Designing a minibinder against an SseB family protein

The target was an SseB family protein from Actinomycetes, possibly a single domain of it.

Target sequence: MSEANGESRRPIPPVLYVPTTGQRSDFGSEVELRRLADGRTALLAYTALDRLADCCGPYQPWALIPTERLDEIGREEPFDIILVDTSIPEEARRPAEVQ

Starting binder sequence: MREFARFSADMLKIIREIKRRIREEGYEPEPLPPPDERDWKIAFELIERNGFKGEVMITIYRARDKDGRRYAAFAFVFPDGTLNLFFVRID

Folding the sequences together gives this model.
Amino acid sequence: MSEANGESRRPIPPVLYVPTTGQRSDFGSEVELRRLADGRTALLAYTALDRLADCCGPYQPWALIPTERLDEIGREEPFDIILVDTSIPEEARRPAEVQ
Amino acid sequence: MREFARFSADMLKIIREIKRRIREEGYEPEPLPPPDERDWKIAFELIERNGFKGEVMITIYRARDKDGRRYAAFAFVFPDGTLNLFFVRID
């Protein structure tokens, strides 16, 4: 299980804002992992709500997740790397919900 | 700590309302300093001291008062939409 990429020198806050799929299930929130161009699977994490909104757009579902739980999450939904405060392309962002 | 409250869609509305409340209280929010470990320690102490239970959304901002004094602003939003806001001096 990979640790945060490039951010290991900064203190990692004890709680992160983590993108989710938006589905509620009997098993809790499902984190939204992203496939990188190099084939690796990334968990995205954000240090502030404003950072998440700026980096992923205002319509991205999310949850507060204690940093100590990331290992547990990785055992159930494997990922190769954690990217902190990283922007995603505009075309990968969730649009406003349409009704 | 377990998962905190989840909020569907429209983070801008939540962010705007929190910043409006910060200004209403006489503070000016500062641009995007990410909260650090000390900020989160204070947030959890506030939860304990105030007896907050259940799901809560937590966000933390920097703010200044009219005299330029620096504060951390702690916003706790509950599923019923209630917003509790605390200011802690940091200088």

All structures and binding outcomes described here were computed, and none was measured in a laboratory.

The first candidate combined L12E and E55Q, which our model estimated would greatly diminish binding relative to the starting design. Binder Leu12 had rested against target Pro58, while Glu55 only grazed target Arg24. A charged glutamate suits a proline ring poorly, a possible cause, but the candidate could not be placed reliably on the target.

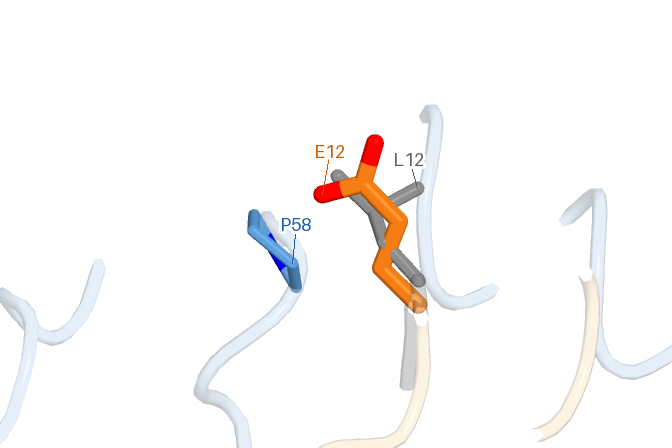
L12E near target Pro58, overlaid on the earlier pose, with the old side chain gray, the new one orange and target residues blue. The close-ups each come from a single predicted structure, whose polar contacts are dashed; the text counts only contacts that most of the models share.

With E3L, P35R and Y61H in place, the target was predicted to be engaged far worse than by the current lead, still the starting design. Binder Glu3 had hardly touched the target, but Pro35 lay against target Ala48 and Tyr61 hydrogen-bonded to target Asp50. The shorter histidine may not have reached that partner, though no dependable pose emerged.

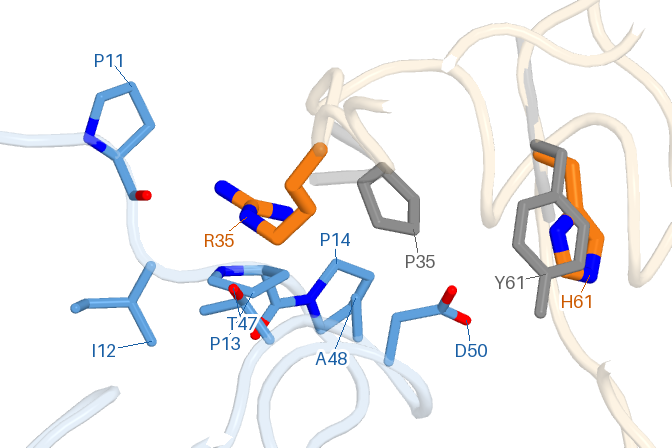
P35R and Y61H overlaid on the earlier pose, near target Pro13, Ala48 and Asp50.

Carrying F7I and D10M, the binder was expected to bind much more weakly. In its opening loop, Phe7 had made no consistent contact and Asp10 had leaned on target Tyr59. Those modest contacts did not explain why the model could no longer settle on a pose.

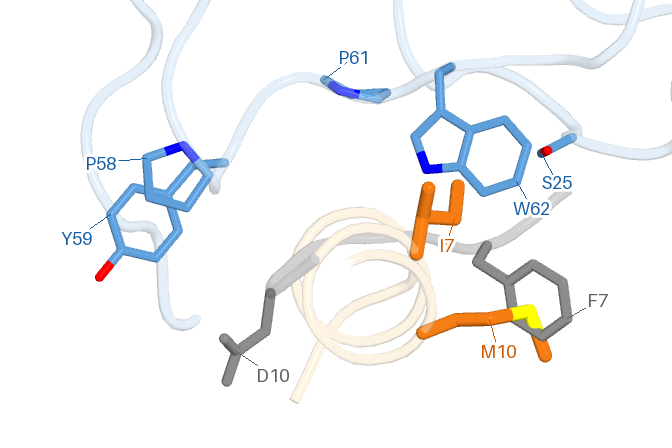
F7I and D10M with target Pro58, Tyr59 and Trp62.

Our model estimated that E3K and F4R sharply reduced binding, leaving the pose uncertain. Binder Glu3 had only brushed target Ser29, whereas Phe4 had covered target Leu64. Putting a positive charge against that greasy side chain was the likelier problem.

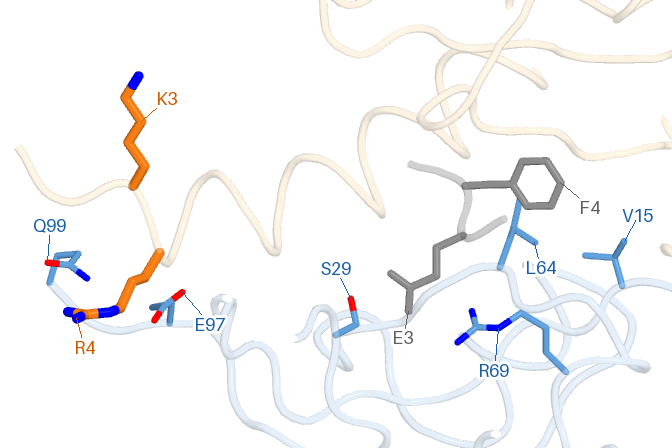
F4R and E3K overlaid on the earlier pose, near target Val15, Ser29 and Leu64.

With A9P and P34F, predicted engagement was better, and this candidate became the current lead. Binder Pro9 skimmed target Pro58 and Tyr59 just as alanine had. Pro34 had sat against target Arg51, while Phe34 met target Arg10, and aromatic rings pair well with arginine. Binder Pro33 also gained packing on target Asp50 and a backbone hydrogen bond to Arg51, and binder Arg6 settled against target Arg24.

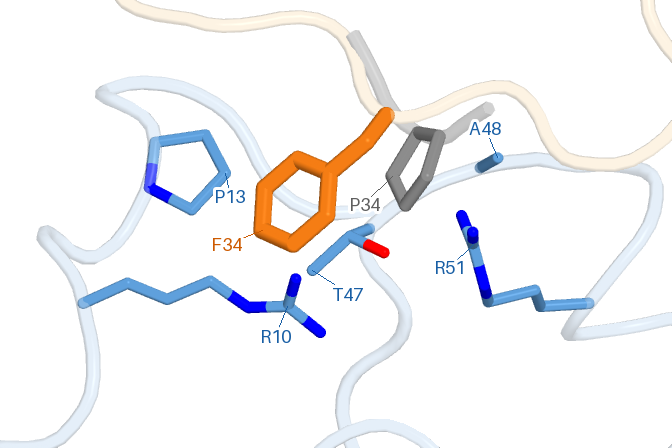
P34F with target Arg10, Thr47 and Arg51.

A binder with R2H and W40Q was expected to bind far worse and had no reliable pose. Its Arg2 had hydrogen-bonded to the backbone of target Phe27, and Trp40, in the second helix, had spread across target Pro14, Val15 and Tyr17. A smaller, polar glutamine probably could not cover that hydrophobic patch.

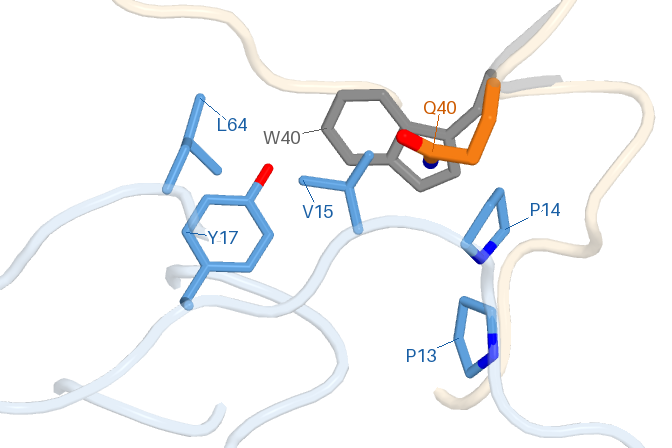
W40Q overlaid on the earlier pose, near target Pro14, Val15 and Tyr17.

The model estimated a large loss of binding from L32I and Y61I, again without a trustworthy placement. Binder Leu32 had been only loosely near target Arg51. Isoleucine has no hydroxyl to reproduce the bond from binder Tyr61 to target Asp50, which suggested that this strand position needed a long hydrogen-bond donor.

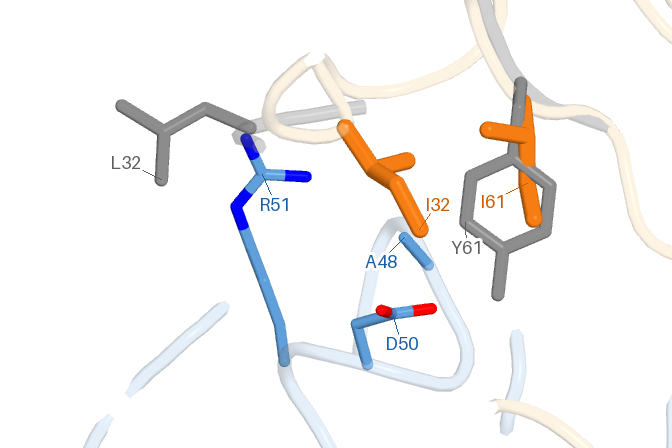
L32I and Y61I overlaid on the earlier pose, near target Asp50 and Arg51.

With F34L, P35V and I58P, the target was predicted to be held less well than by the current lead. Binder Leu34 still met target Arg10, position 35 stayed peripheral, and Pro58 kept the isoleucine's packing on target Leu64 and backbone bond to Tyr17. The contacts explained little, though losing an aromatic ring or putting proline in a strand might have mattered.

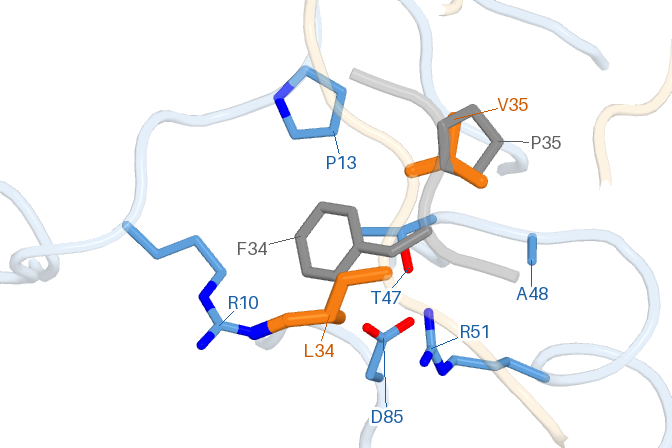
F34L and P35V with target Arg10, Pro13 and Arg51.

With M1V and I15Y, the binder was expected to bind much worse. Its Met1 had no lasting contact, but Ile15, in the first helix, had fitted against target Leu49 and Asp50. Tyrosine may have been too bulky there, although no clear pose was available to check.

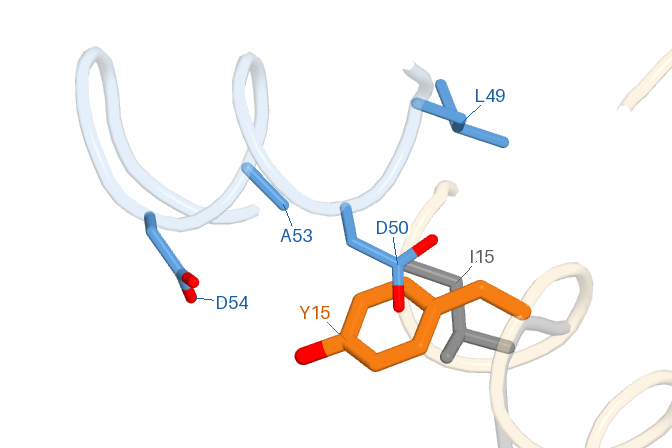
I15Y with target Leu49, Asp50 and Ala53.

Our model estimated that F4L and M11P boosted binding, and both joined the current lead. Where binder Phe4 had touched only target Leu64, Leu4 nestled among Val15, Leu64 and Pro66 and made a backbone-to-backbone hydrogen bond with Leu64. Binder Pro11 kept methionine's packing against target Leu49, Leu52, Ala53, Pro58, Gln60 and Trp62, but lost the backbone bond to Pro58. Proline often suits the start of a helix, so both fit and rigidity may have helped. Binder Arg2 also reached target Ile73.

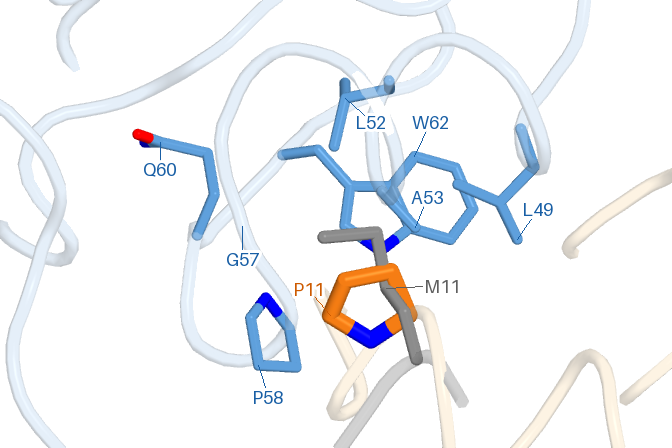
M11P with target Leu49, Leu52, Pro58 and Trp62.

With L4Y, P33E and F34D in place, modelled engagement was far worse. Binder Tyr4 shifted to target Ile65, abandoning leucine's pocket and backbone bond, and Glu33 lost proline's hold on target Asp50 and Arg51. Binder Arg2 lost contacts too. Asp34 formed a salt bridge with target Arg51, where phenylalanine had been packing, but that apparently could not compensate.

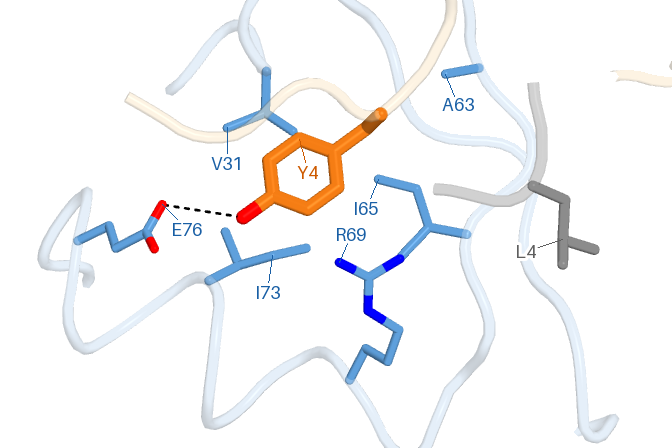
L4Y near target Ala63 and Ile65, with the earlier binder overlaid on the new pose.

A binder bearing P11Q, I15V and E37Q was expected to bind far more weakly and could not be positioned with confidence. Its Glu37 had scarcely reached target Pro14. Suspicion fell instead on the first helix, where Gln11 brought a polar group to the largely hydrophobic pocket by target Trp62 and Val15 offered target Leu49 less surface.

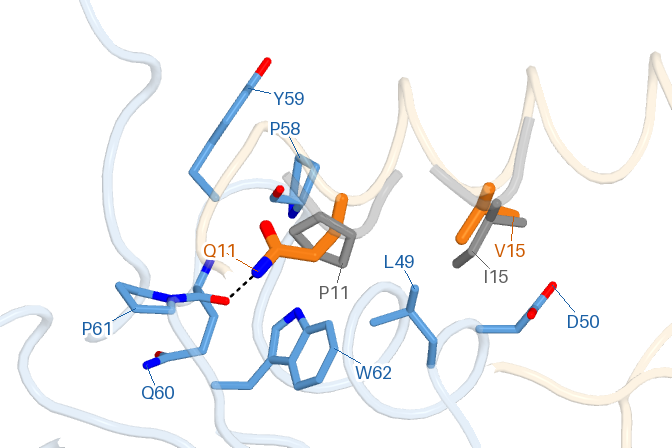
P11Q and I15V with target Leu49, Asp50 and Trp62.

The model estimated that L12V, I15E and P35A severely diminished binding, with no dependable pose. Binder Pro35 had been marginal, while Leu12 had covered target Pro58. Glu15 would replace a hydrophobic contact with a negative charge beside target Asp50, a plausible source of repulsion.

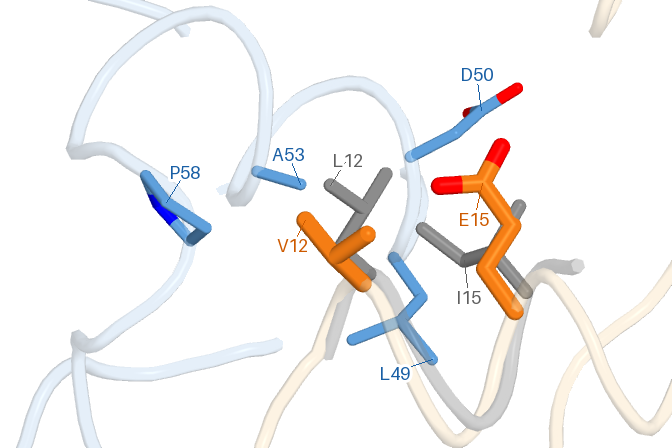
I15E and L12V with target Leu49, Asp50 and Pro58.

With L32N and T59L, the target was predicted to be engaged better, giving a new current lead. Binder position 32 still only grazed target Arg51. Leu59 lay against target Leu49 as threonine had, perhaps making a better hydrophobic match. Elsewhere, binder Ala5 gained a backbone bond with target Leu64 and Leu12 reached target Ala53, while binder Pro11 and Phe34 shed some packing.

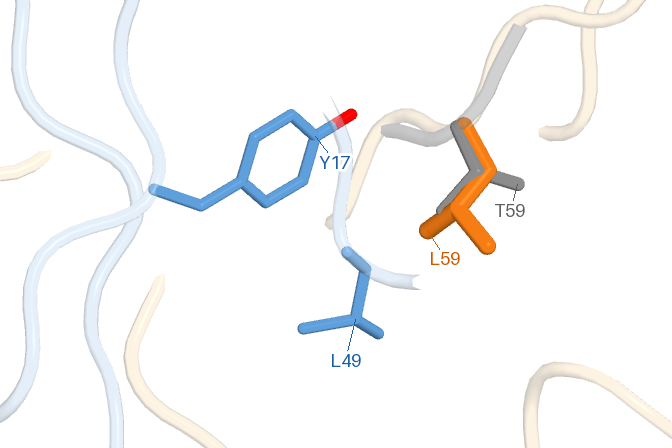
T59L with target Tyr17 and Leu49.

With R2M, L4M and P33E, the binder was expected to bind worse. Its Met2 lost arginine's bond to the backbone of target Phe27, and Glu33 let go of target Ala48, Asp50 and Arg51. Binder Met4 left the Leu64 pocket for target Ala63, while binder Glu3 lost target Gly28 and Ser29. New contacts with target Trp62 and Arg51 seemed insufficient to offset this.

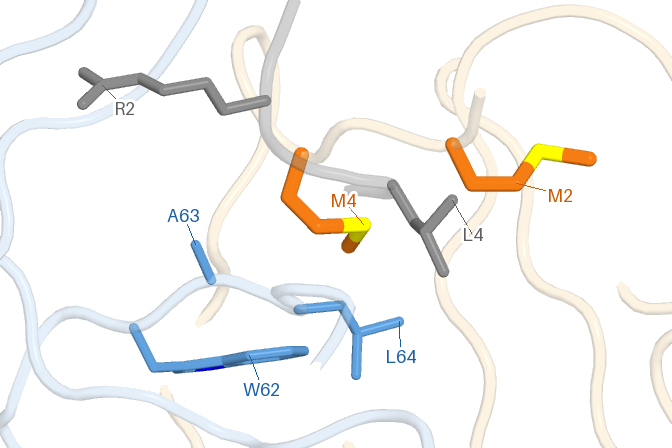
R2M and L4M near target Trp62, Ala63 and Leu64, with the earlier binder overlaid on the new pose.

Our model estimated that F7A and P33R greatly weakened binding. Binder Ala7 gained packing and a backbone bond with target Trp62, which phenylalanine had only brushed. Arg33, however, lost proline's contacts with target Asp50 and Arg51 and scarcely reached Ala48, and the bond from binder Ala5 to target Leu64 disappeared. Since neither charge at position 33 preserved the contacts, proline's shape probably mattered.

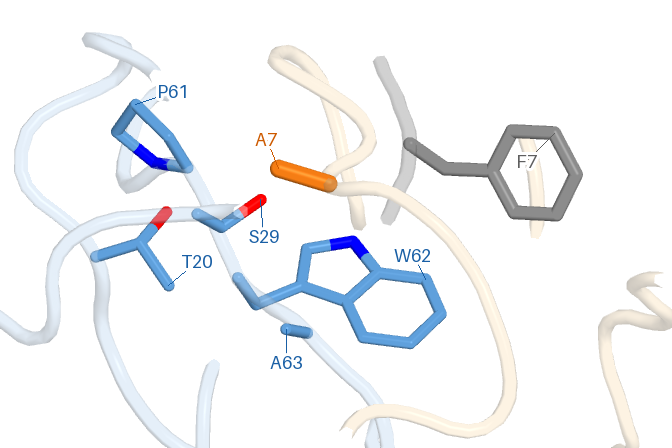
F7A with target Pro61, Trp62 and Ala63.

With L4M and I58F, predicted engagement fell below that of the current lead. Binder Phe58 kept isoleucine's contacts and added target Val15. Met4 again vacated the pocket, and both binder positions 4 and 5 lost their backbone bonds to target Leu64. Leucine's branched shape seemed to anchor this loop better than a flexible methionine.

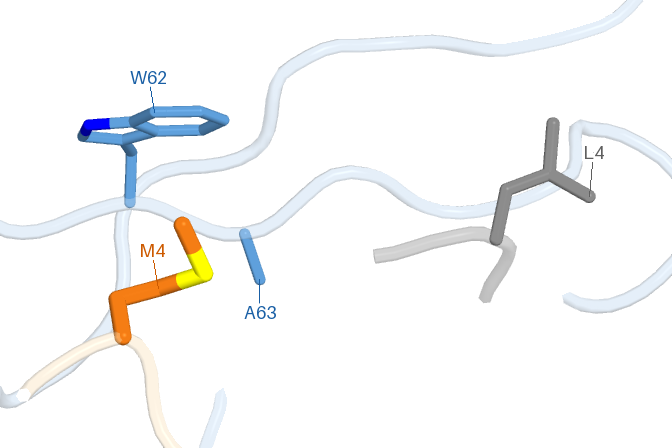
L4M near target Trp62 and Ala63, with the earlier binder overlaid on the new pose.

Carrying D10P, I14L and M57A, the binder was expected to bind better, and it became the current lead. Its Ile14 had only skimmed target Leu49, whereas Leu14 packed on target Trp62, from which the smaller Ala57 withdrew. Binder Pro10 stayed peripheral but may have stiffened the loop. Binder Arg6 and Pro9 gained backbone hydrogen bonds to target Arg24 and Trp62, respectively, and Pro11 regained target Leu52, although Ala5 and Leu12 lost their added contacts.

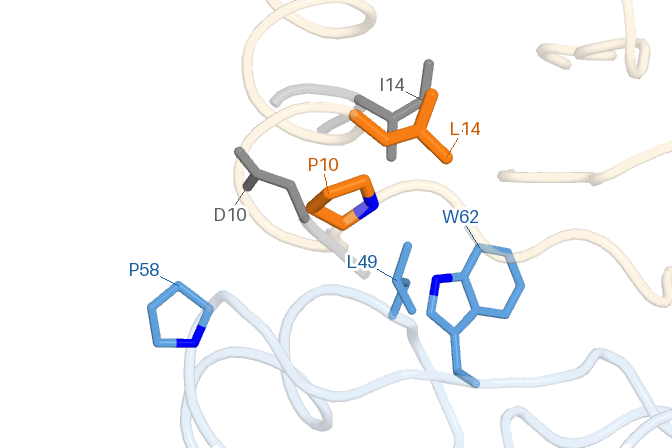
I14L and D10P with target Leu49, Pro58 and Trp62.

Our model estimated that E3I and V56I left binding about the same, so neither was kept. Binder Ile3 gave up glutamate's contacts with target Gly28 and Ser29 and only brushed Leu64, Ile65 and Pro66. Position 56 stayed marginal, and binder Arg6 lost its bond to target Arg24. These peripheral bonds appeared dispensable.

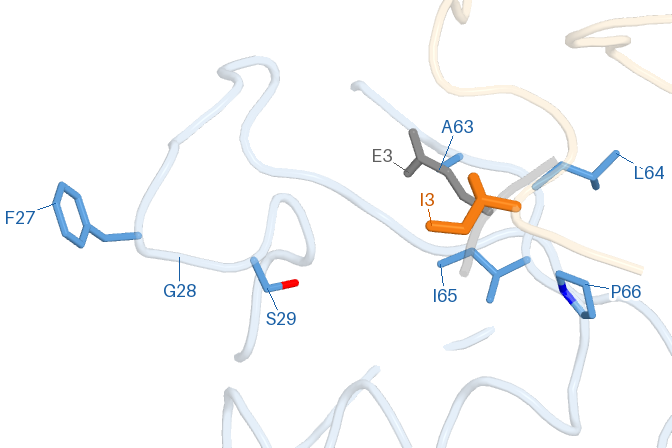
E3I with target Gly28, Ser29 and Leu64.

The best design overall carried F4L, A9P, D10P, M11P, I14L, L32N, P34F, M57A and T59L. It was predicted to bind far better than the starting design, with a confidently modelled interface.

Final binder sequence: MRELARFSPPPLKLIREIKRRIREEGYEPEPNPFPDERDWKIAFELIERNGFKGEVAILIYRARDKDGRRYAAFAFVFPDGTLNLFFVRID

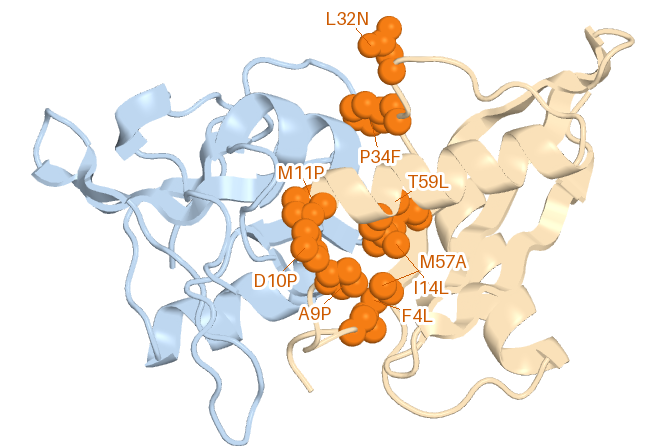
The final complex, with the target pale blue, the binder pale orange and the changed side chains as orange spheres.

Edits always came in groups, so individual preferences remained inferences. The predictions favored hydrophobic coverage of two areas. At the first, binder Leu4 fitted among target Val15, Leu64 and Pro66 and bonded to the Leu64 backbone, while binder Trp40, Phe44 and Ile58 covered the adjoining surface around target Val15 and Tyr17. At the second, compact nonpolar side chains at binder positions 11, 12, 14, 15 and 59 lined target Leu49, Pro58 and Trp62, following a proline-rich loop.

The predictions also favored polar partners for target Asp50, supplied by a hydrogen bond from binder Tyr61 and a salt bridge from binder Lys19. Nearby, they favored binder Pro33 for its backbone bond to target Arg51, and an aromatic ring at binder position 34 beside target Arg10. They disfavored candidates that replaced binder Leu4, Ile15, Pro33, Trp40 or Tyr61, or that put polar or charged side chains at positions 11 and 12. An extra salt bridge or backbone bond was not predicted to make up for losing these anchors.